# Substitutions in a minibinder against a Lactococcus DUF4313 domain-containing protein

The target was a DUF4313 domain-containing protein from Lactococcus.

Target sequence: MNKTITFDGNQLVLTKTTYTHDQSLAVAAETQSKELYAVLTVNLDFPVFDNSQFFDINMYKGKELLELLVKEGIVEKTGMELRSGFVNYPMVTWNL

Starting binder sequence: SKEEEIKEGFLDVFDEVKDVLADKVREARAKIPKDDEKKAARYKKRLKKAFLAAFAKSAKLFSEASAKLDSGLFDEAYEKAKKIIDEEFAKVEN

Co-folded model of the target and the binder:
């Protein structure tokens, strides 16, 4: 059963998939009507393990969404970050 | 400021360390046993442990070196981080 959250005025369904190139975890958020709200992960071509992947902190309201996902127990921060440009992307473990 | 430039330099060198670490993980993943799921699982567990330890130790090393505000330490910090990575990944093969 997919996890759901309420964020930015939307009921969002979180879906696991994989990035085609390296089969690493990808997570998307969709509205109840199956419209893509955002892809919550970013593939930075850096190894990840198990259900870990970088969170797209640079997305619209990314910091607020990350805090909500942590509060809900949907993600856990690993403490690792990867710098890309002026953004430090946190690696998180996804409990989906 | 000069201090900010030096700290940015340590961040740049640490990014190169992260690239070395990523290459080590890719090399180790190529060696995961394919004929024994139990051996593969133990290998993957050791690999994850080595990765986390190498990253944590290297990050601490760079934090401490960066705090000294001395760009003369760039090469030394890089070489020490590579040694840490080699030492941790040697444990995967055992």
């Amino acid at each position: 059963m997919n996890k759901t959250i309420t964020f930015d005025g939307n009921q969002l369904v979180l879906t696991k998939t994989t990035y085609t190139h390296d089969q690493s975890l990808a997570v998307a958020a969709e509205t109840q009507s199956k419209e893509l709200y955002a892809v919550l992960t970013v593939n930075l071509d850096f190894p990840v393990f198990d259900n870990s992947q970088f969170f797209d902190i640079n997305m619209y309201k990314g910091k607020e969404l990350l805090e909500l996902l942590v509060k809900e127990g949907i993600v856990e921060k690993t403490g690792m970050e990867l710098r890309s440009g002026f953004v430090n992307y946190p690696m998180v473990t996804w409990n989906l | 400021s000069k201090e900010e430039e030096i700290k940015e330099g340590f961040l740049d060198v640490f990014d190169e360390v992260k690239d070395v670490l990523a290459d080590k993980v890719r090399e180790a993943r190529a060696k995961i046993p394919k004929d024994d799921e139990k051996k593969a699982a133990r290998y993957k567990k050791r690999l994850k442990k080595a990765f986390l330890a190498a990253f944590a130790k290297s990050a601490k090393l760079f934090s401490e070196a960066s705090a000294k505000l001395d760009s003369g330490l760039f090469d030394e910090a890089y070489e020490k981080a590579k040694k840490i990575i080699d030492e941790e990944f040697a444990k995967v093969e055992n």

All structures and changes in binding described here were predicted, not measured.

## A22L

Substituting leucine for A22 in the binder's first helix made predicted affinity fall sharply. The alanine had rested against target F46 and P47, whereas the new design could not be placed reliably, suggesting too little room for a larger side chain. The starting design remained the reference.

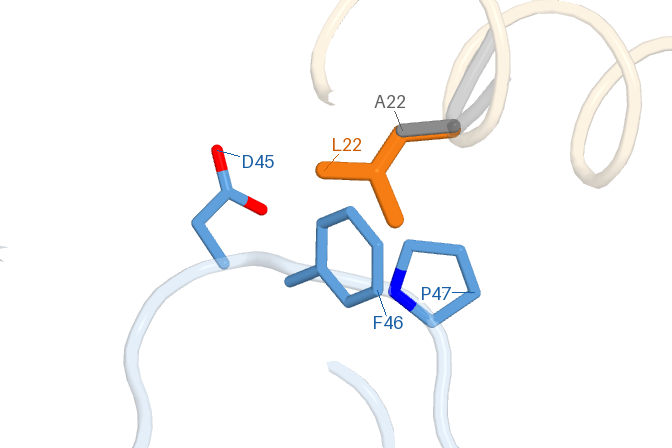
A22L laid onto the earlier pose, with the old side chain gray, the new one orange, and target D45, F46 and P47 blue. In every panel, a dashed line is a polar contact in that particular model; the text follows the consensus of the predictions, so the two can differ.

## F51I and F55I

With F51I and F55I in helix 2, the design underperformed badly in silico. Binder F51 had contacted target F46, F49, M80 and M91, and F55 had also leaned on M80. No dependable pose emerged, perhaps because the shorter, branched isoleucines could not together cover this hydrophobic patch.

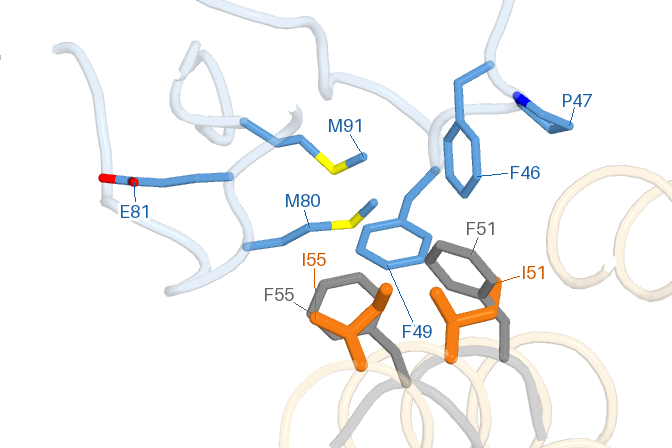
F51I and F55I near target F46, F49, M80 and M91.

## D15W and K48I

The modelled interaction became much weaker with D15W in helix 1 and K48I in helix 2. Binder D15 had formed a salt bridge with target R83, while K48 had paired with target D50 and lain against F49. Neither replacement could supply a charge, and the binding arrangement became uncertain.

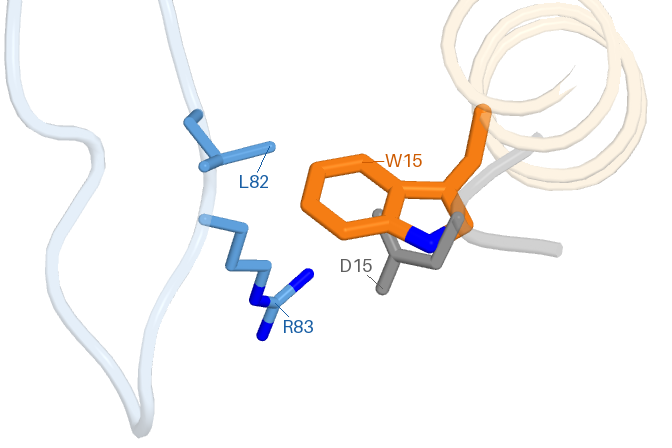
D15W beside target L82 and R83.

## L47F and F55Y

Predicted affinity rose with L47F and F55Y in helix 2, and this design became the reference. Binder F47 met target F49, as the leucine had. Y55 kept the contact with target M80, reached G79 and hydrogen-bonded to the backbone of E81. Tyrosine's added hydroxyl offered a plausible explanation, although neither substitution was tested alone.

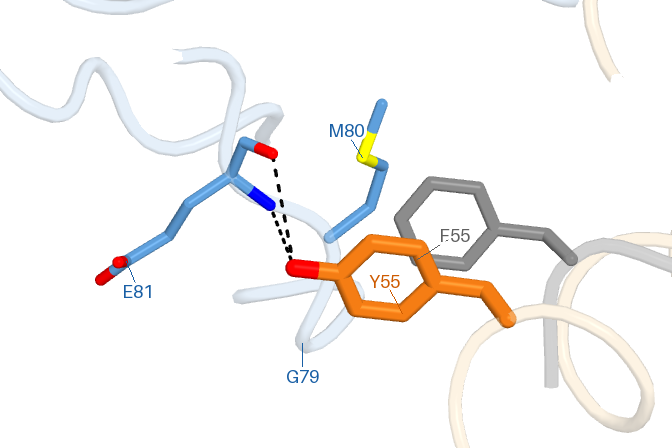
F55Y with target G79, M80 and E81.

## R29Q and Y55Q

Combining R29Q in helix 1 with Y55Q in helix 2 gave a design expected to be a far weaker binder. Binder R29 had touched target P47 and hydrogen-bonded to the V48 backbone; Y55 had engaged target G79, M80 and E81. Glutamine can donate hydrogen bonds, but lacks arginine's reach and tyrosine's ring, which may explain why no convincing pose was found.

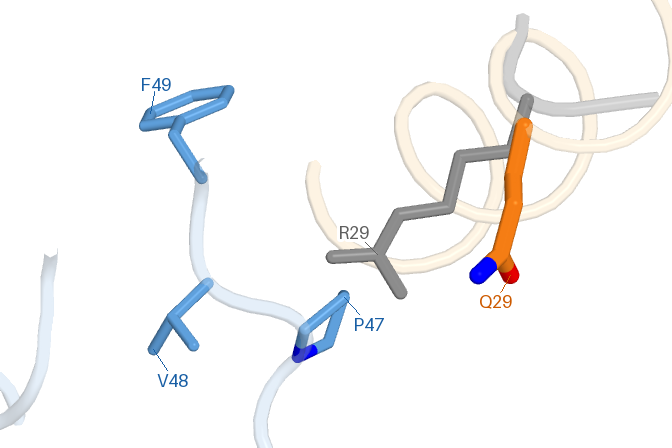
R29Q laid onto the earlier pose, near target P47, V48 and F49.

## F47I

The single helix 2 substitution F47I outperformed the reference in silico and was carried forward with Y55. The isoleucine only grazed target F49, where phenylalanine had packed. Elsewhere, binder V25 regained target F49 and binder K18 met target F46, while binder K44 lost a salt bridge to target D50. The smaller residue may have let helix 1 settle more closely.

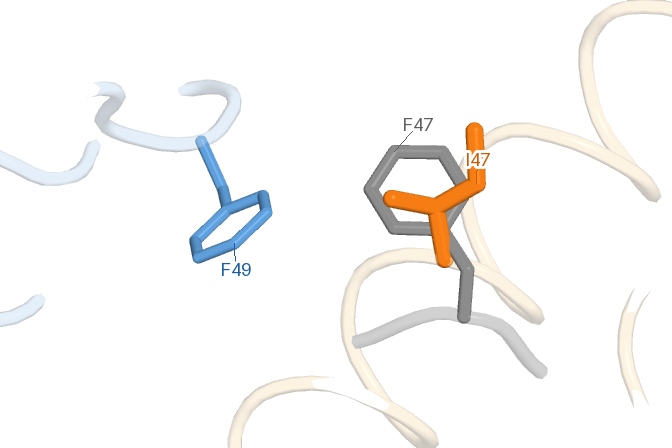
F47I next to target F49.

## I47L and F51M

Predicted affinity was essentially unchanged by I47L and F51M in helix 2, so the reference was kept. Binder L47 sat more fully against target F49, and M51 retained target F46, F49 and M80 while adding M91. These extra contacts brought no evident net benefit.

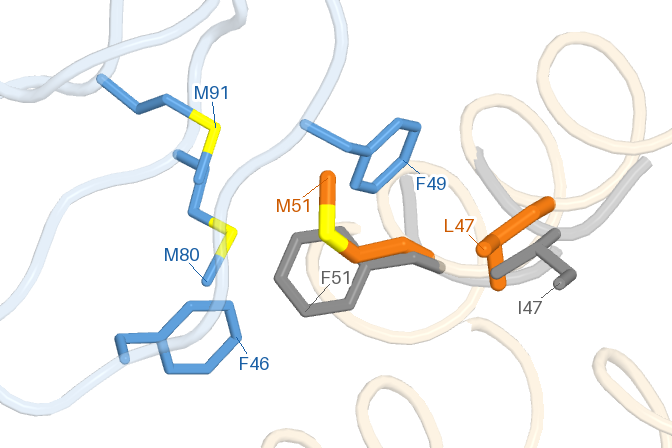
I47L and F51M among target F46, F49, M80 and M91.

## V25E and Y55V

With V25E in helix 1 and Y55V in helix 2, predicted affinity was much lower. Binder V25 had covered target P47 and F49, a nonpolar surface ill suited to a charge, and glutamate found no lasting partner. The binder adopted a different pose, with V55 against target F49 instead of M80 and E81.

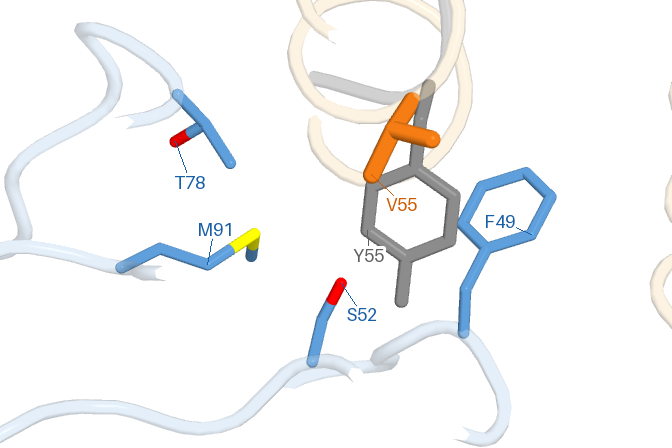
Y55V with the old binder laid onto the new pose, near target F49, S52, T78 and M91.

## E8P and K48H

The design carrying E8P in helix 1 and K48H in helix 2 underperformed heavily in silico. Binder H48 still met target F49 and added a hydrogen bond to D50, but P8 lost glutamate's salt bridge with target R83. Binder L11 also left R83, and Y55 lost its bond to target E81. Proline may have disturbed the helix, though its effect was not isolated.

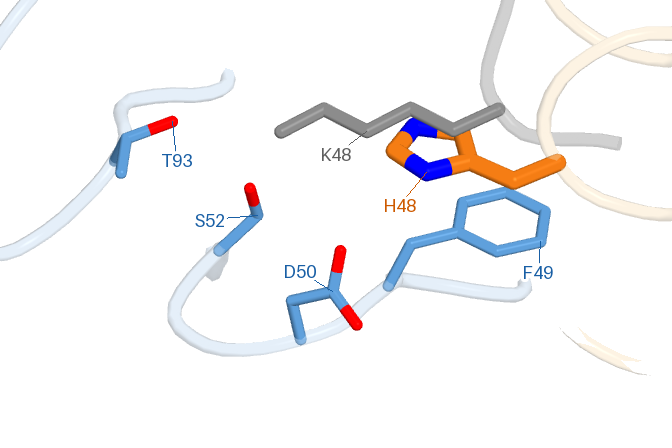
K48H with target F49, D50, S52 and T93.

## L52N and Y55I

Together, L52N and Y55I in helix 2 weakened the modelled interaction. Binder L52 had only brushed target T78, and asparagine made no consistent contact. I55 stayed on target M80 but lacked the hydrogen bond to E81, and binder F51 slipped off M80. Poorer engagement of this target strand was a likely contributor.

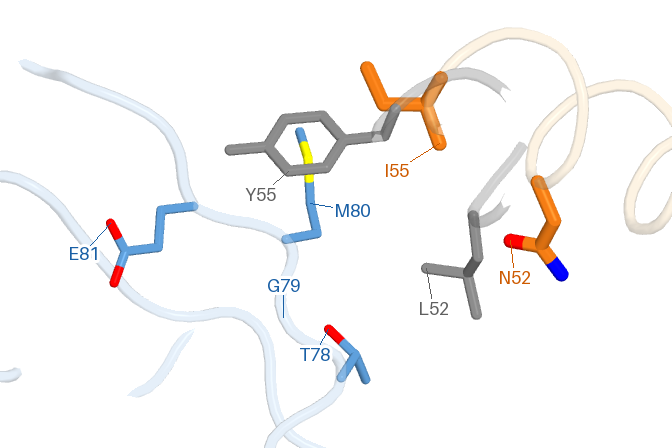
L52N and Y55I along target T78, G79, M80 and E81.

## K48L and Y55S

Predicted affinity fell steeply when helix 2 received K48L and Y55S. Binder K48 had lain on target F49, and Y55 had spanned target M80 and the E81 backbone. The design had no trustworthy pose. Serine kept a hydroxyl but was probably too short to stand in for tyrosine.

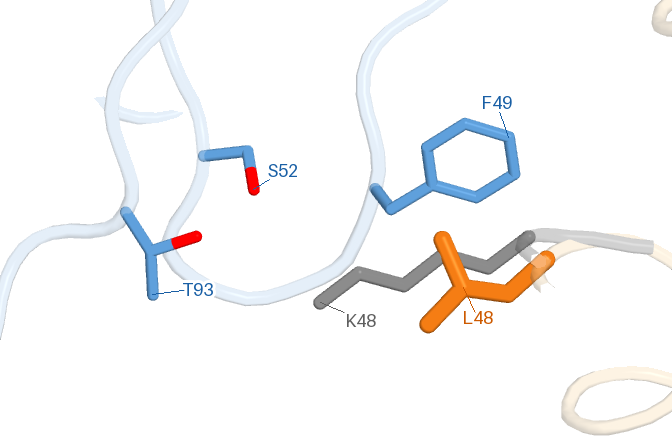
K48L near target F49, S52 and T93.

## D15E and K18W

A much weaker binder was predicted from D15E and K18W in helix 1. Binder E15 preserved the salt bridge with target R83. W18 contacted target F46, E81 and L82, but lysine's hydrogen bond to the E81 backbone disappeared, as did that of binder Y55. The bulky indole may have disrupted the fit along this strand.

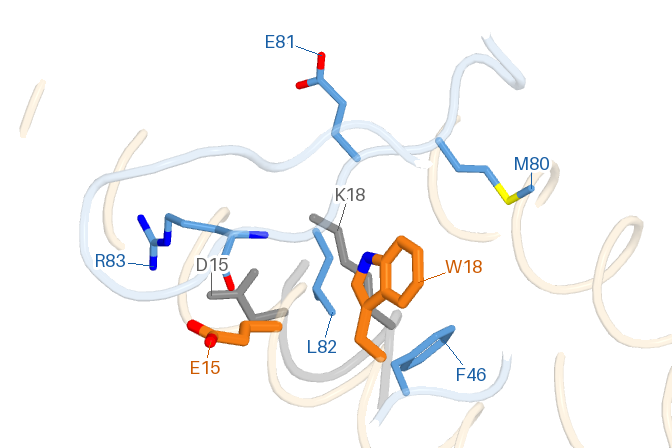
D15E and K18W with target F46, E81, L82 and R83.

## R29L

On its own, R29L in helix 1 lowered predicted affinity. Arginine had hydrogen-bonded to the backbone of target V48, whereas leucine made no sustained contact. Binder L11 and K18 also lost their packing against target R83 and F46, respectively. A long hydrogen-bond donor appeared useful for anchoring this end of the helix.

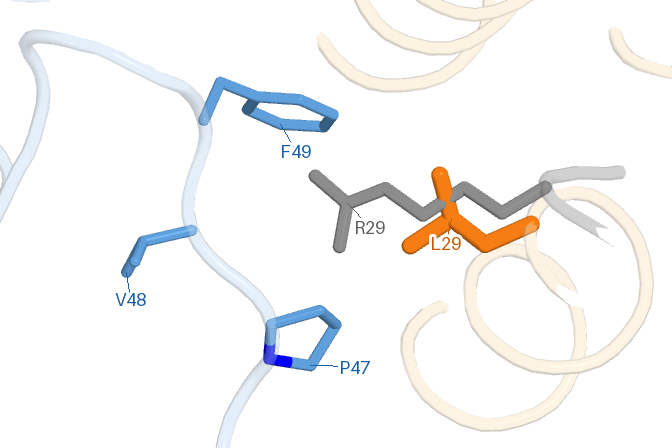
R29L beside target P47, V48 and F49.

## R29M and F51Y

The modelled interaction got weaker with R29M in helix 1 and F51Y in helix 2. Binder Y51 kept phenylalanine's contacts and added a hydrogen bond to the backbone of target P47, but M29 merely skimmed target V48. Losing arginine's backbone bond may have been the cost, consistent with R29L.

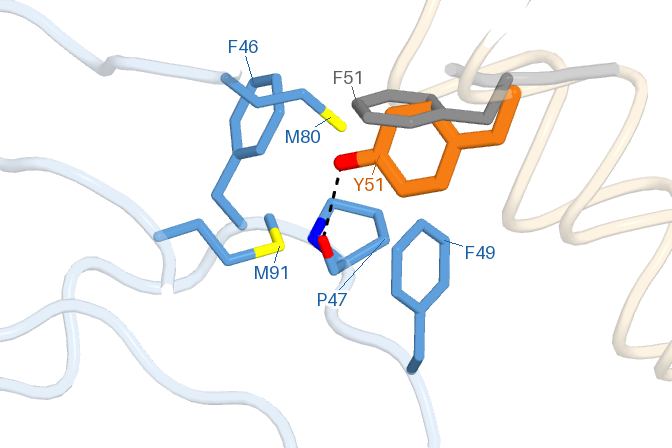
F51Y among target F46, P47, F49, M80 and M91.

## D12E

D12E in helix 1 performed about as well as the reference in silico and was not retained. The salt bridge to target R83 dwindled to a marginal contact. Binder E8 and D15 may have been enough to satisfy that arginine.

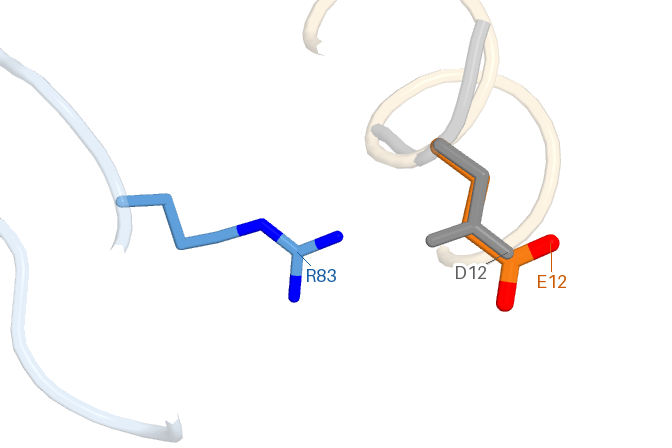
D12E facing target R83.

## K18M and F51M

Predicted affinity was higher with K18M in helix 1 and F51M in helix 2, making this design the reference. Binder M18 kept target F46 and L82 but gave up the E81 hydrogen bond, and M51 exchanged target F49 for M91. Binder L21, R26 and R29 gained contacts with target F46, D45 and P47, respectively. The flexible methionines may have fitted better around F46. F51M had been neutral alongside I47L, which hinted at a role for K18M without isolating it.

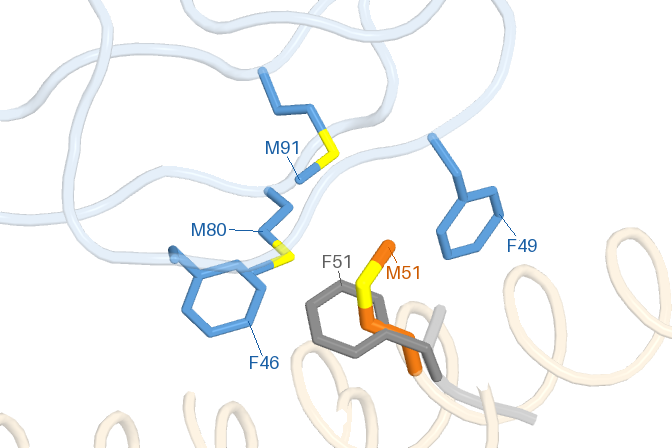
F51M with target F46, F49, M80 and M91.

## D12L

The helix 1 substitution D12L left the modelled interaction about as strong as before, and the reference stood. Leucine made only glancing contact with target R83 in place of the salt bridge, again suggesting that this particular charge pair was dispensable.

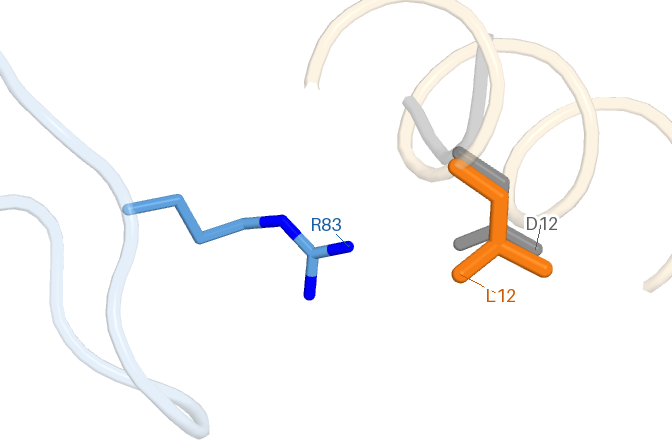
D12L next to target R83.

## F74E

Predicted affinity held steady with F74E in helix 3, and the substitution was not adopted. Neither side chain made lasting contact with the target, which probably explained the indifference.

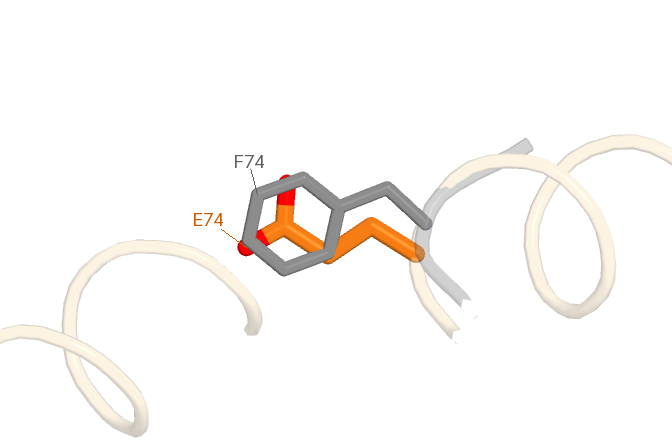
F74E, with no target residue close enough to be drawn.

## What the target wants from a binder

The best design overall carried K18M, L47I, F51M and F55Y, and was expected to be a much stronger binder than the starting one.

Final binder sequence: SKEEEIKEGFLDVFDEVMDVLADKVREARAKIPKDDEKKAARYKKRIKKAMLAAYAKSAKLFSEASAKLDSGLFDEAYEKAKKIIDEEFAKVEN

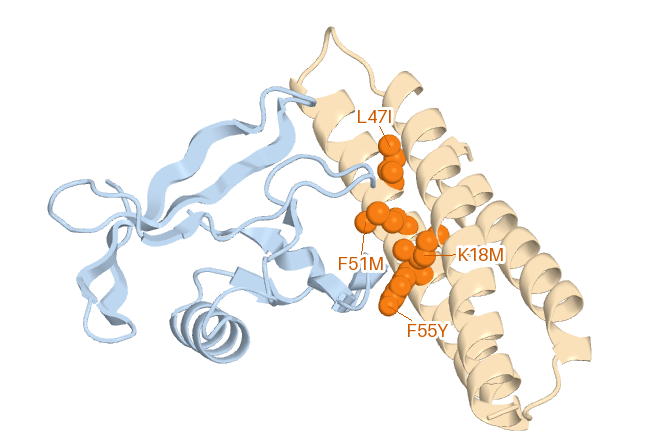
The final complex, with the target pale blue, the binder pale orange, and side chains that differ from the start as orange spheres.

The predictions favored close hydrophobic packing over target F46, P47, F49, M80 and M91. On the binder, that meant a small residue at 22, valine at 25, isoleucine rather than phenylalanine at 47, and methionines together at 18 and 51.

Around that patch, they favored polar anchors: binder Y55 covering target M80 and bonding to the E81 backbone, binder R29 reaching the target V48 backbone, and acids at binder 8 and 15 facing target R83. Binder K48 lay across target F49 and, in the final design, hydrogen-bonded to target S52 and T93. Binder positions 12 and 74 tolerated the substitutions tried.

The clearest changes to avoid were leucine at binder 22 or 29. Paired substitutions also argued, less directly, against a nonaromatic residue at 55, a charge at 25, tryptophan at 18, proline at 8 and replacing K48.